The target is the chromophore lyase CpcS/CpeS from an unclassified Synechococcus. Its binding site is a broad surface of beta strands and adjoining loops, where aromatic and aliphatic side chains lie among serines, threonines and charged residues.

The target sequence, which may be one domain of the protein, is: MSDHPFPPEDPKTFLTLCAGEWMSLRSSFELSEGDDDWHASERGELKVSYDQGADQSVGRLEVVPPSGHASRLEFSADGRLAIQGGAQETTGLWRFWPDGSMELTLPQADGVVVQERIWFTRANLRLRSTTAVDGEGHPLQGSFCTDIRRVSKPAS

The starting binder, a 63-residue miniprotein that meets the site with two helices, is: MRRRRDFVRAFFRLGRAQSPPVEEYFEEIEEGGDFTEESEEDFFDFVEDEMEDSFDEILRIFR

In silico complex, binder last:
Amino acid sequence: MSDHPFPPEDPKTFLTLCAGEWMSLRSSFELSEGDDDWHASERGELKVSYDQGADQSVGRLEVVPPSGHASRLEFSADGRLAIQGGAQETTGLWRFWPDGSMELTLPQADGVVVQERIWFTRANLRLRSTTAVDGEGHPLQGSFCTDIRRVSKPAS
Amino acid sequence: MRRRRDFVRAFFRLGRAQSPPVEEYFEEIEEGGDFTEESEEDFFDFVEDEMEDSFDEILRIFR
């Protein structure tokens, strides 16, 4: 029994719904050279946990991708997003939209900006749209992710 | 010519446009009670094809 409405109406509820074990498909496209044959798809497990984080936090996610290198994402109430773990620490922005989607804006090296939009169509089906654009505004790469929640064997 | 805002917006809109057919197929599998490894693979094969079609559309817009 759940008291949470669907789709999520606020960022905290959105983040709690992200927690779980997921099977993900990522379809990536390269846009910088105009080679229309370049694309790749990969599938893998994604493990996500949620906790409240600091007092000024909307929530914190720990994301463990197939590579095993956990990242921690802290969503501050003022719209800042801090990512720790992996190769480097990153600070960016998050925004929750009235349509129930979460937007992440992540500055990278050399002026590259990654922007990801995430939304649930159902509790067990999550979609993501991710883009990378260089500091001069040129599209570099795009990807779509489809996450389906694993429900065959619950964690203890 | 490519602009960051135009590209980001168009890419998101194309991804959102795929939500209904992807959800419809997922729902059919869930309601059938047969969400197996085989049906999971079939679902991802379907999604993979749909996303490749979206890439072709992006090229038409931003070439």
């Amino acid at each position: 029994m759940s008291d949470h409405p669907f789709p999520p109406e606020d960022p905290k509820t959105f983040l709690t719904l992200c927690a779980g074990e997921w099977m993900s498909l990522r379809s990536s496209f390269e846009l910088s050279e105009g080679d229309d044959d370049w694309h790749a798809s990969e599938r893998g497990e994604l493990k996500v946990s949620y906790d409240q984080g600091a007092d000024q936090s909307v929530g914190r996610l720990e994301v463990v991708p197939p590579s095993g290198h956990a990242s921690r994402l802290e969503f501050s109430a003022d719209g800042r997003l801090a990512i720790q773990g992996g190769a480097q620490e990153t600070t960016g922005l998050w925004r929750f939209w009235p349509d129930g989607s979460m937007e992440l804006t992540l500055p990278q090296a050399d002026g590259v900006v990654v922007q990801e939009r995430i939304w649930f169509t159902r509790a067990n089906l999550r979609l993501r749209s991710t883009t990378a654009v260089d500091g001069e505004g040129h599209p570099l790469q795009g990807s779509f992710c489809t996450d389906i929640r694993r429900v065959s064997k619950p964690a203890s | 010519m490519r602009r960051r805002r135009d590209f980001v917006r168009a890419f998101f809109r194309l991804g959102r446009a795929q939500s209904p057919p992807v959800e419809e197929y997922f729902e059919e599998i869930e309601e059938g009670g047969d969400f197996t490894e085989e049906s999971e693979e079939d679902f991802f094969d379907f999604v993979e094809d749909e996303m490749e079609d979206s890439f072709d559309e992006i090229l038409r817009i931003f070439r």

Nothing here rests on measurement; every structure and every effect on binding is predicted. Each step mutates the baseline, the best design so far, and is judged against it. Mutations are always in the binder.

If V8L and F26L are introduced into the starting design, the predicted verdict for binding is severe impairment. Both lie in helix 1. V8 rests against target Q115, whereas the longer leucine meets target W119 and F144 in a shifted pose. The F26 ring spans target R122, N124, L125 and I148, and leucine keeps only R122 and L125. A broad ring may cover this patch better than a branched chain, but the paired mutations cannot be judged separately. Neither is kept.

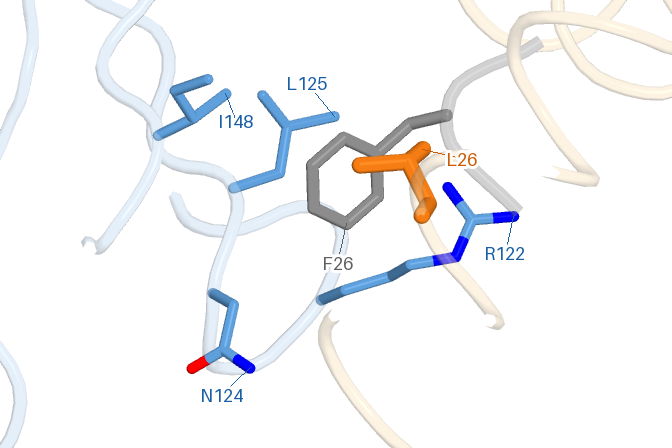
F26L is shown with target R122, N124, L125 and I148, with the old side chain in gray, the new one in orange and target residues in blue. Dashes in these pictures mark polar contacts in a single prediction; the text follows the consensus of the predictions, so the two can differ.

The R16H variant is dropped, as it is predicted to bind far worse. R16, in helix 1, forms a salt bridge with target D99 and lies against target W119. Histidine is shorter and mostly uncharged, so it probably cannot do both jobs. The variant cannot be placed reliably on the target, however, so this reading rests on the old contacts alone.

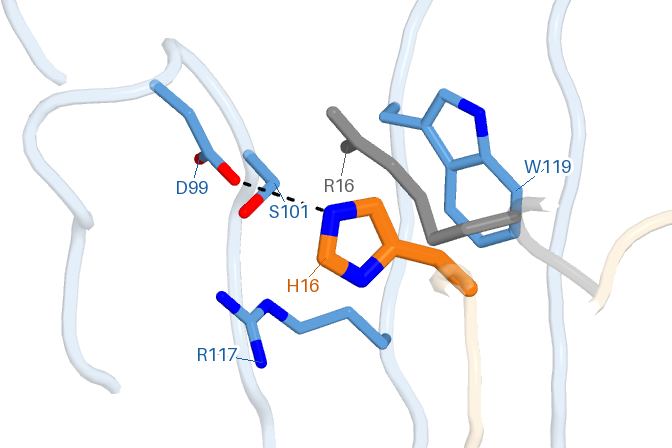
R16H is shown with target D99, S101, R117 and W119.

With V22L in place, the binder is expected to bind much more weakly. V22, in helix 1, sits against target L125. Leucine finds no lasting partner, the binder shifts, and its F7 loses target L31 and T131. Although binder D34 gains a hydrogen bond to target N124, the result suggests that the original pose has little room for a longer side chain at position 22. Valine stays.

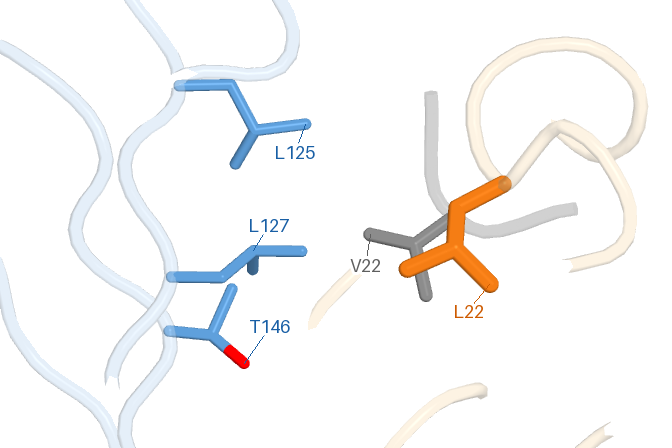
V22L is shown with target L125, L127 and T146.

The binder carrying D45P falls far short of the baseline in predicted binding. D45, in helix 2, pairs with target R43, and the variant has no dependable placement. Proline removes the negative charge and also lacks the backbone amide hydrogen that a helix uses for hydrogen bonding. Either could explain the loss, and aspartate is retained.

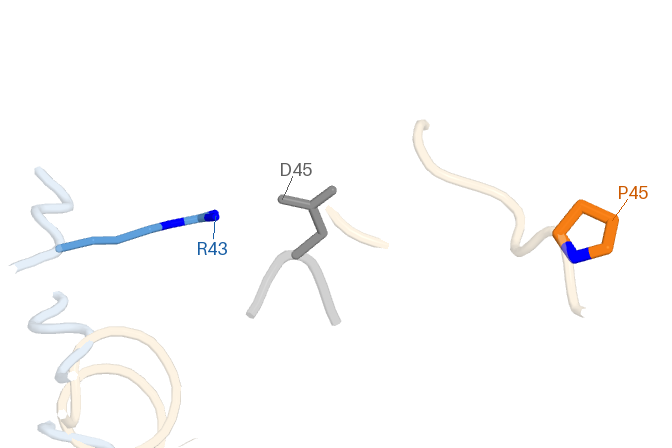
D45P is shown with target R43, with the variant laid onto the earlier design's pose.

If F7L and I58F are introduced, binding is predicted to suffer greatly. F7, in helix 1, nestles among target L31, T131, V133 and P139, while I58, in helix 2, only grazes target L31. In the altered pose, neither replacement holds a steady contact. Taking the ring from a largely nonpolar patch is a plausible cause, though added bulk at position 58 may contribute. Both mutations are discarded.

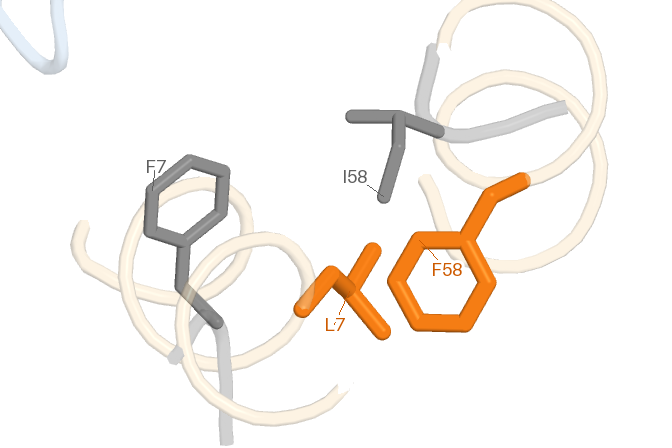
F7L and I58F are shown with the old binder laid onto the new pose.

The F55L variant is set aside, with far weaker modelled binding. F55, in helix 2, lies against target F29 and L31, whereas leucine merely brushes target F29, D36 and W38. Elsewhere, the salt bridge from binder E23 to target R122 disappears. Hydrophobic character alone seems insufficient at position 55, where the reach and flat face of the ring may matter.

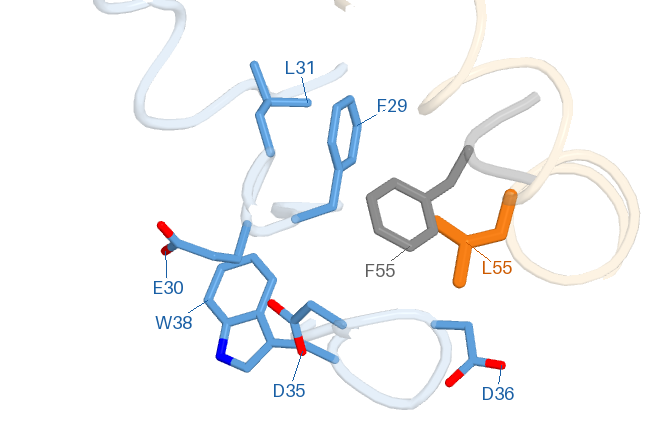
F55L is shown with target F29, L31, D36 and W38.

With F12Y and L14R in place, the binder is predicted to bind far worse. Both are in helix 1, where F12 contacts target R117 and W119 and L14 lightly touches target F144. The binder moves, so that Y12 instead meets target L127 and hydrogen-bonds to target T146, while R14 has no stable partner. A charge beside the nonpolar F144 ring could be costly, but this step does not separate the mutations. The baseline is unchanged.

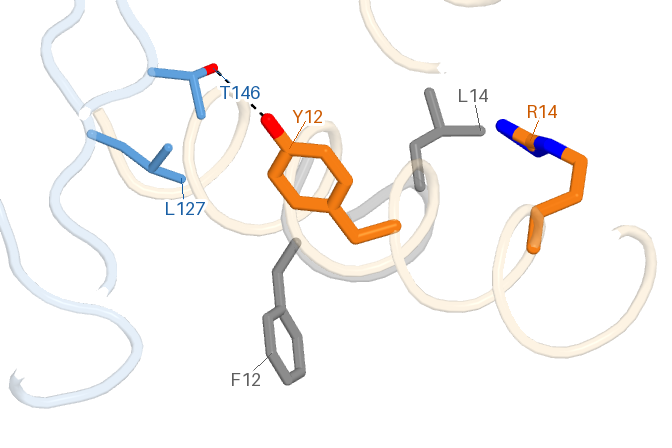
F12Y and L14R are shown with target L127 and T146, with the old binder laid onto the new pose.

The binder carrying E52L greatly underperforms the baseline in computed binding. E52, in helix 2, lies against target H39 and hydrogen-bonds to it. Leucine cannot form that bond, which may account for the loss, although there is no trustworthy pose in which to inspect it. Glutamate remains.

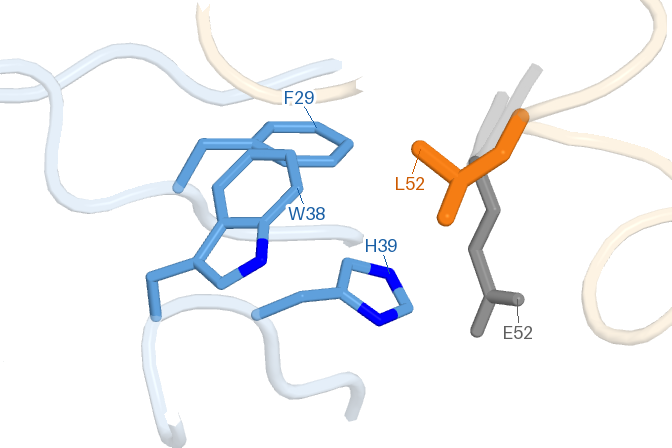
E52L is shown with target F29, W38 and H39.

If R4K and F55H are introduced, the expected result is a large loss of binding. R4, early in helix 1, lies along target V113, V133 and G137, but lysine keeps no steady contact despite having the same charge. H55 retains target F29 and hydrogen-bonds to the backbone of target D37, yet gives up target L31. Binder F7 also loses much of its patch. Either mutation could be responsible, and neither is carried forward.

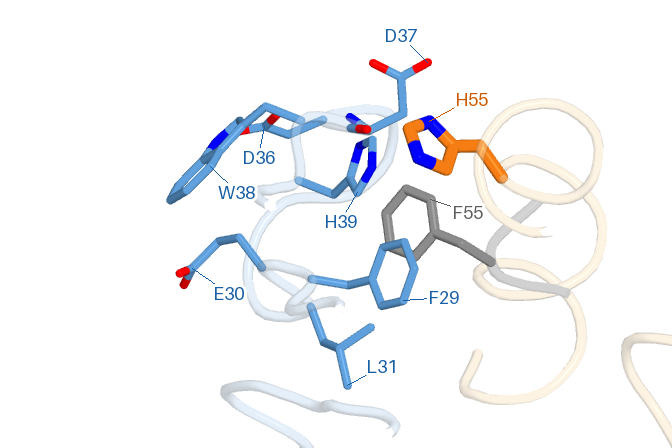
F55H is shown with target F29, L31, D37 and W38.

The E52M variant is rejected, being predicted to bind much worse. Methionine is unbranched and closer to glutamate in shape than leucine is, yet the binder's placement is again uncertain. Taken together, the two replacements suggest that position 52 needs its polar or charged tip near target H39, at least in this baseline.

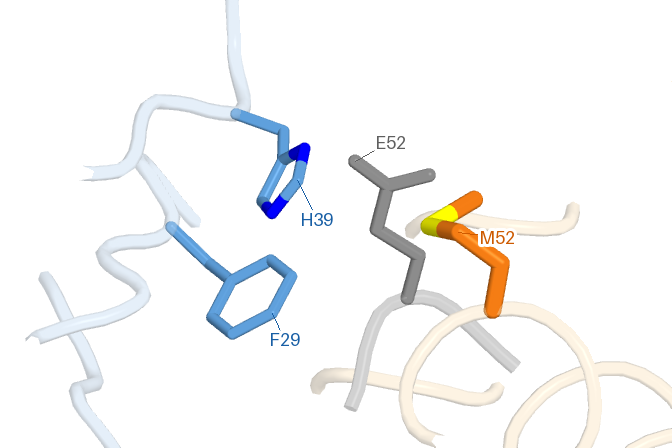
E52M is shown with target F29 and H39.

With F55Y in place, modelled binding is far weaker. Tyrosine keeps target F29, reaches target D37 and W38, and hydrogen-bonds to the D37 backbone. However, it leaves target L31, and binder E48 loses its hydrogen bond to target S41. Leucine, histidine and tyrosine at position 55 all forfeit L31, which suggests that phenylalanine's nonpolar fit is worth more than an added hydrogen bond. F55 stays.

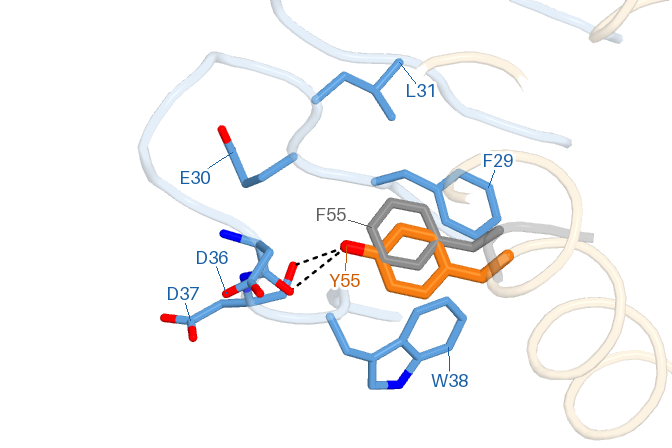
F55Y is shown with target F29, L31, D37 and W38.

The binder carrying F11I and F26I trails the baseline by a wide margin in predicted binding. F11, in helix 1, sits among target F29, T131, G142, S143 and F144. As the pose changes, I11 holds none of these, and I26 keeps only target R122. Isoleucine branches close to the backbone and may lack the necessary reach, though the share of each mutation is unknown. The starting design remains the baseline.

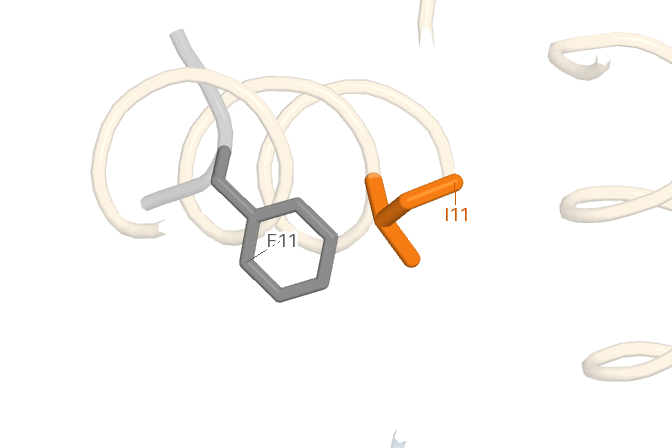
F11I is shown with the old binder laid onto the new pose.

If F12Y and M51Y are introduced, the predicted verdict for binding is improvement. Y12 preserves the ring's contacts with target R117 and W119 and adds a hydrogen bond to target D99. In helix 2, Y51 keeps methionine's contacts with target S27 and F144, extends to target L25 and C145, and hydrogen-bonds to the C145 backbone and to target T146. Each tyrosine thus finds a polar partner while preserving the existing packing, which plausibly outweighs the lost hydrogen bond between binder E52 and target H39.

Neither mutation can take the credit alone. Still, F12Y is evidently tolerated here, so its earlier setback may reflect the pairing with L14R. Both tyrosines enter the new baseline.

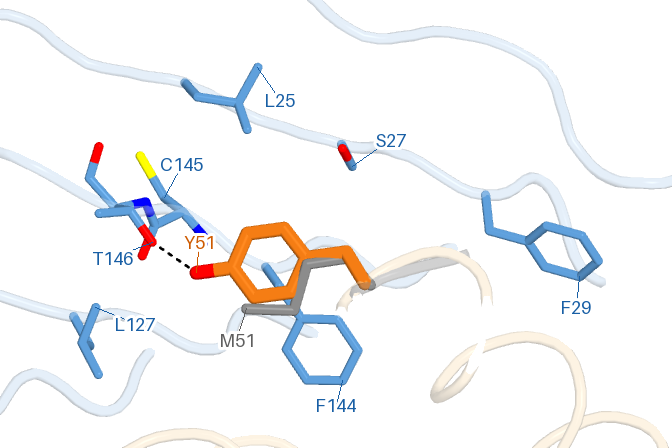
M51Y is shown with target L25, S27, F144, C145 and T146.

The V8Y and F35M variant brings no clear gain or loss in predicted binding. Y8 keeps valine's contact with target Q115 and adds packing and hydrogen bonds with target E103 and R117. M35, in the loop between the helices, touches target I148 as phenylalanine does. Meanwhile, binder Y51 loses its hydrogen bonds to target C145 and T146, so gains on one helix may be cancelled on the other. The baseline keeps V8 and F35.

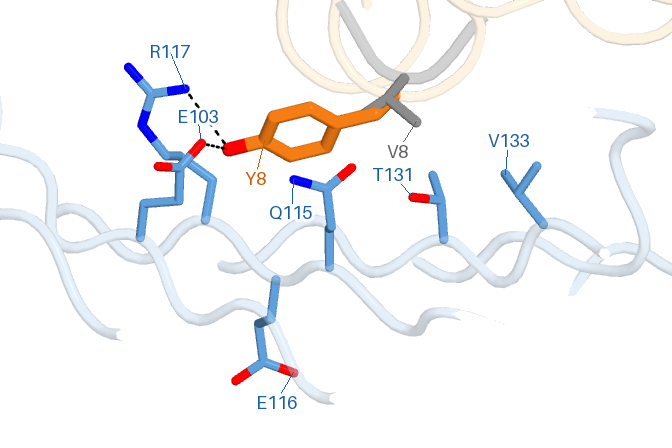
V8Y is shown with target E103, Q115 and R117.

With S19K in place, the binder is expected to bind far less well. S19, in helix 1, hydrogen-bonds to target W119, whereas lysine makes no persistent contact. A short hydroxyl side chain seems to suit the spacing to the indole ring in a way that a long, charged one does not. Serine is retained.

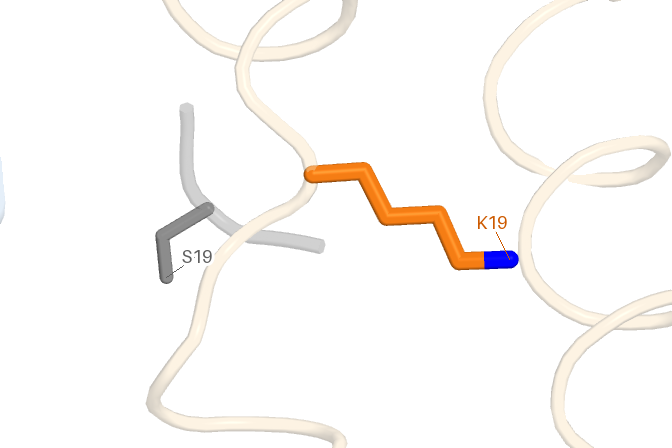
S19K is shown with the old binder laid onto the new pose.

The binder carrying F11M outperforms the baseline in predicted binding. Methionine keeps the ring's contacts with target T131, G142, S143 and F144, and exchanges target S129 for F29. Binder F7, V8 and L59 gain contacts with target Q141, T131 and L31 respectively, although binder R16 loses its salt bridge to target D99. Because this mutation stands alone, it shows that position 11 need not be aromatic. A long, flexible chain may settle against these strands better than a rigid ring, while offering reach that isoleucine lacks. F11M is kept.

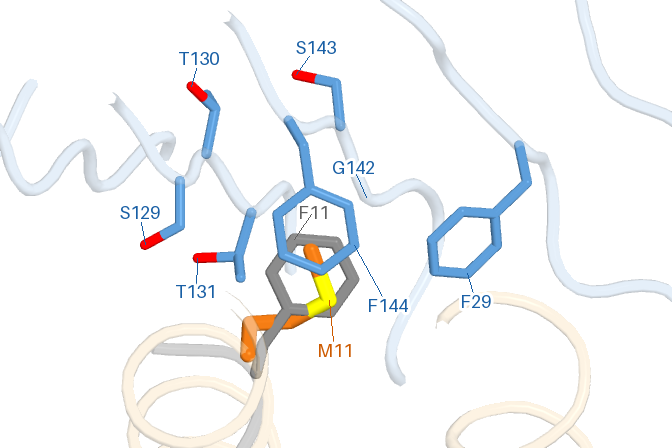
F11M is shown with target F29, S129, T131, G142, S143 and F144.

The best design overall carries F11M, F12Y and M51Y. It is predicted to bind far better than the starting design, and its interface is modelled with confidence.

Its sequence is: MRRRRDFVRAMYRLGRAQSPPVEEYFEEIEEGGDFTEESEEDFFDFVEDEYEDSFDEILRIFR

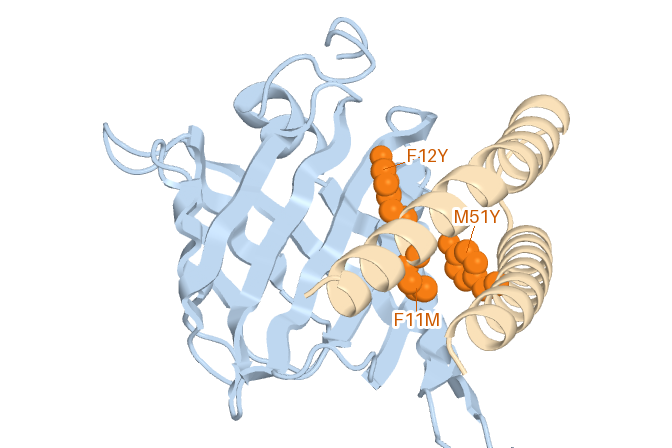
The final complex is shown with the target in pale blue, the binder in pale orange and the side chains of F11M, F12Y and M51Y as orange spheres.

For this target, the predictions favor a binder that covers the strands with nonpolar side chains and adds hydrogen bonds where the packing can be preserved. On helix 1, that means a flexible methionine at position 11 against target T131 and F144, phenylalanines at 7 and 26, a compact valine at 22, and arginine at 16 and a small serine at 19 beside target W119. Tyrosines at 12 and 51 are favored as a pair, reaching target D99 and S101 from one helix and target C145 and T146 from the other. The case for F7 and F26 likewise comes only from paired mutations.

On helix 2, the predictions favor phenylalanine at 55 beside target F29, aspartate at 45 opposite target R43, and glutamate at 52. The final contacts do not explain that last preference, since E52 no longer has a steady target partner. Binder F43, F44 and V47 extend the nonpolar face, while E27 and E30 pair with target R122 and E48 with target R43, although no step tests these positions.

The predictions argue against proline at 45, longer side chains at 19 and 22, histidine at 16, nonpolar replacements at 52, and even close relatives of phenylalanine at 55. They favor new contacts chiefly when the binder keeps its pose and its existing packing.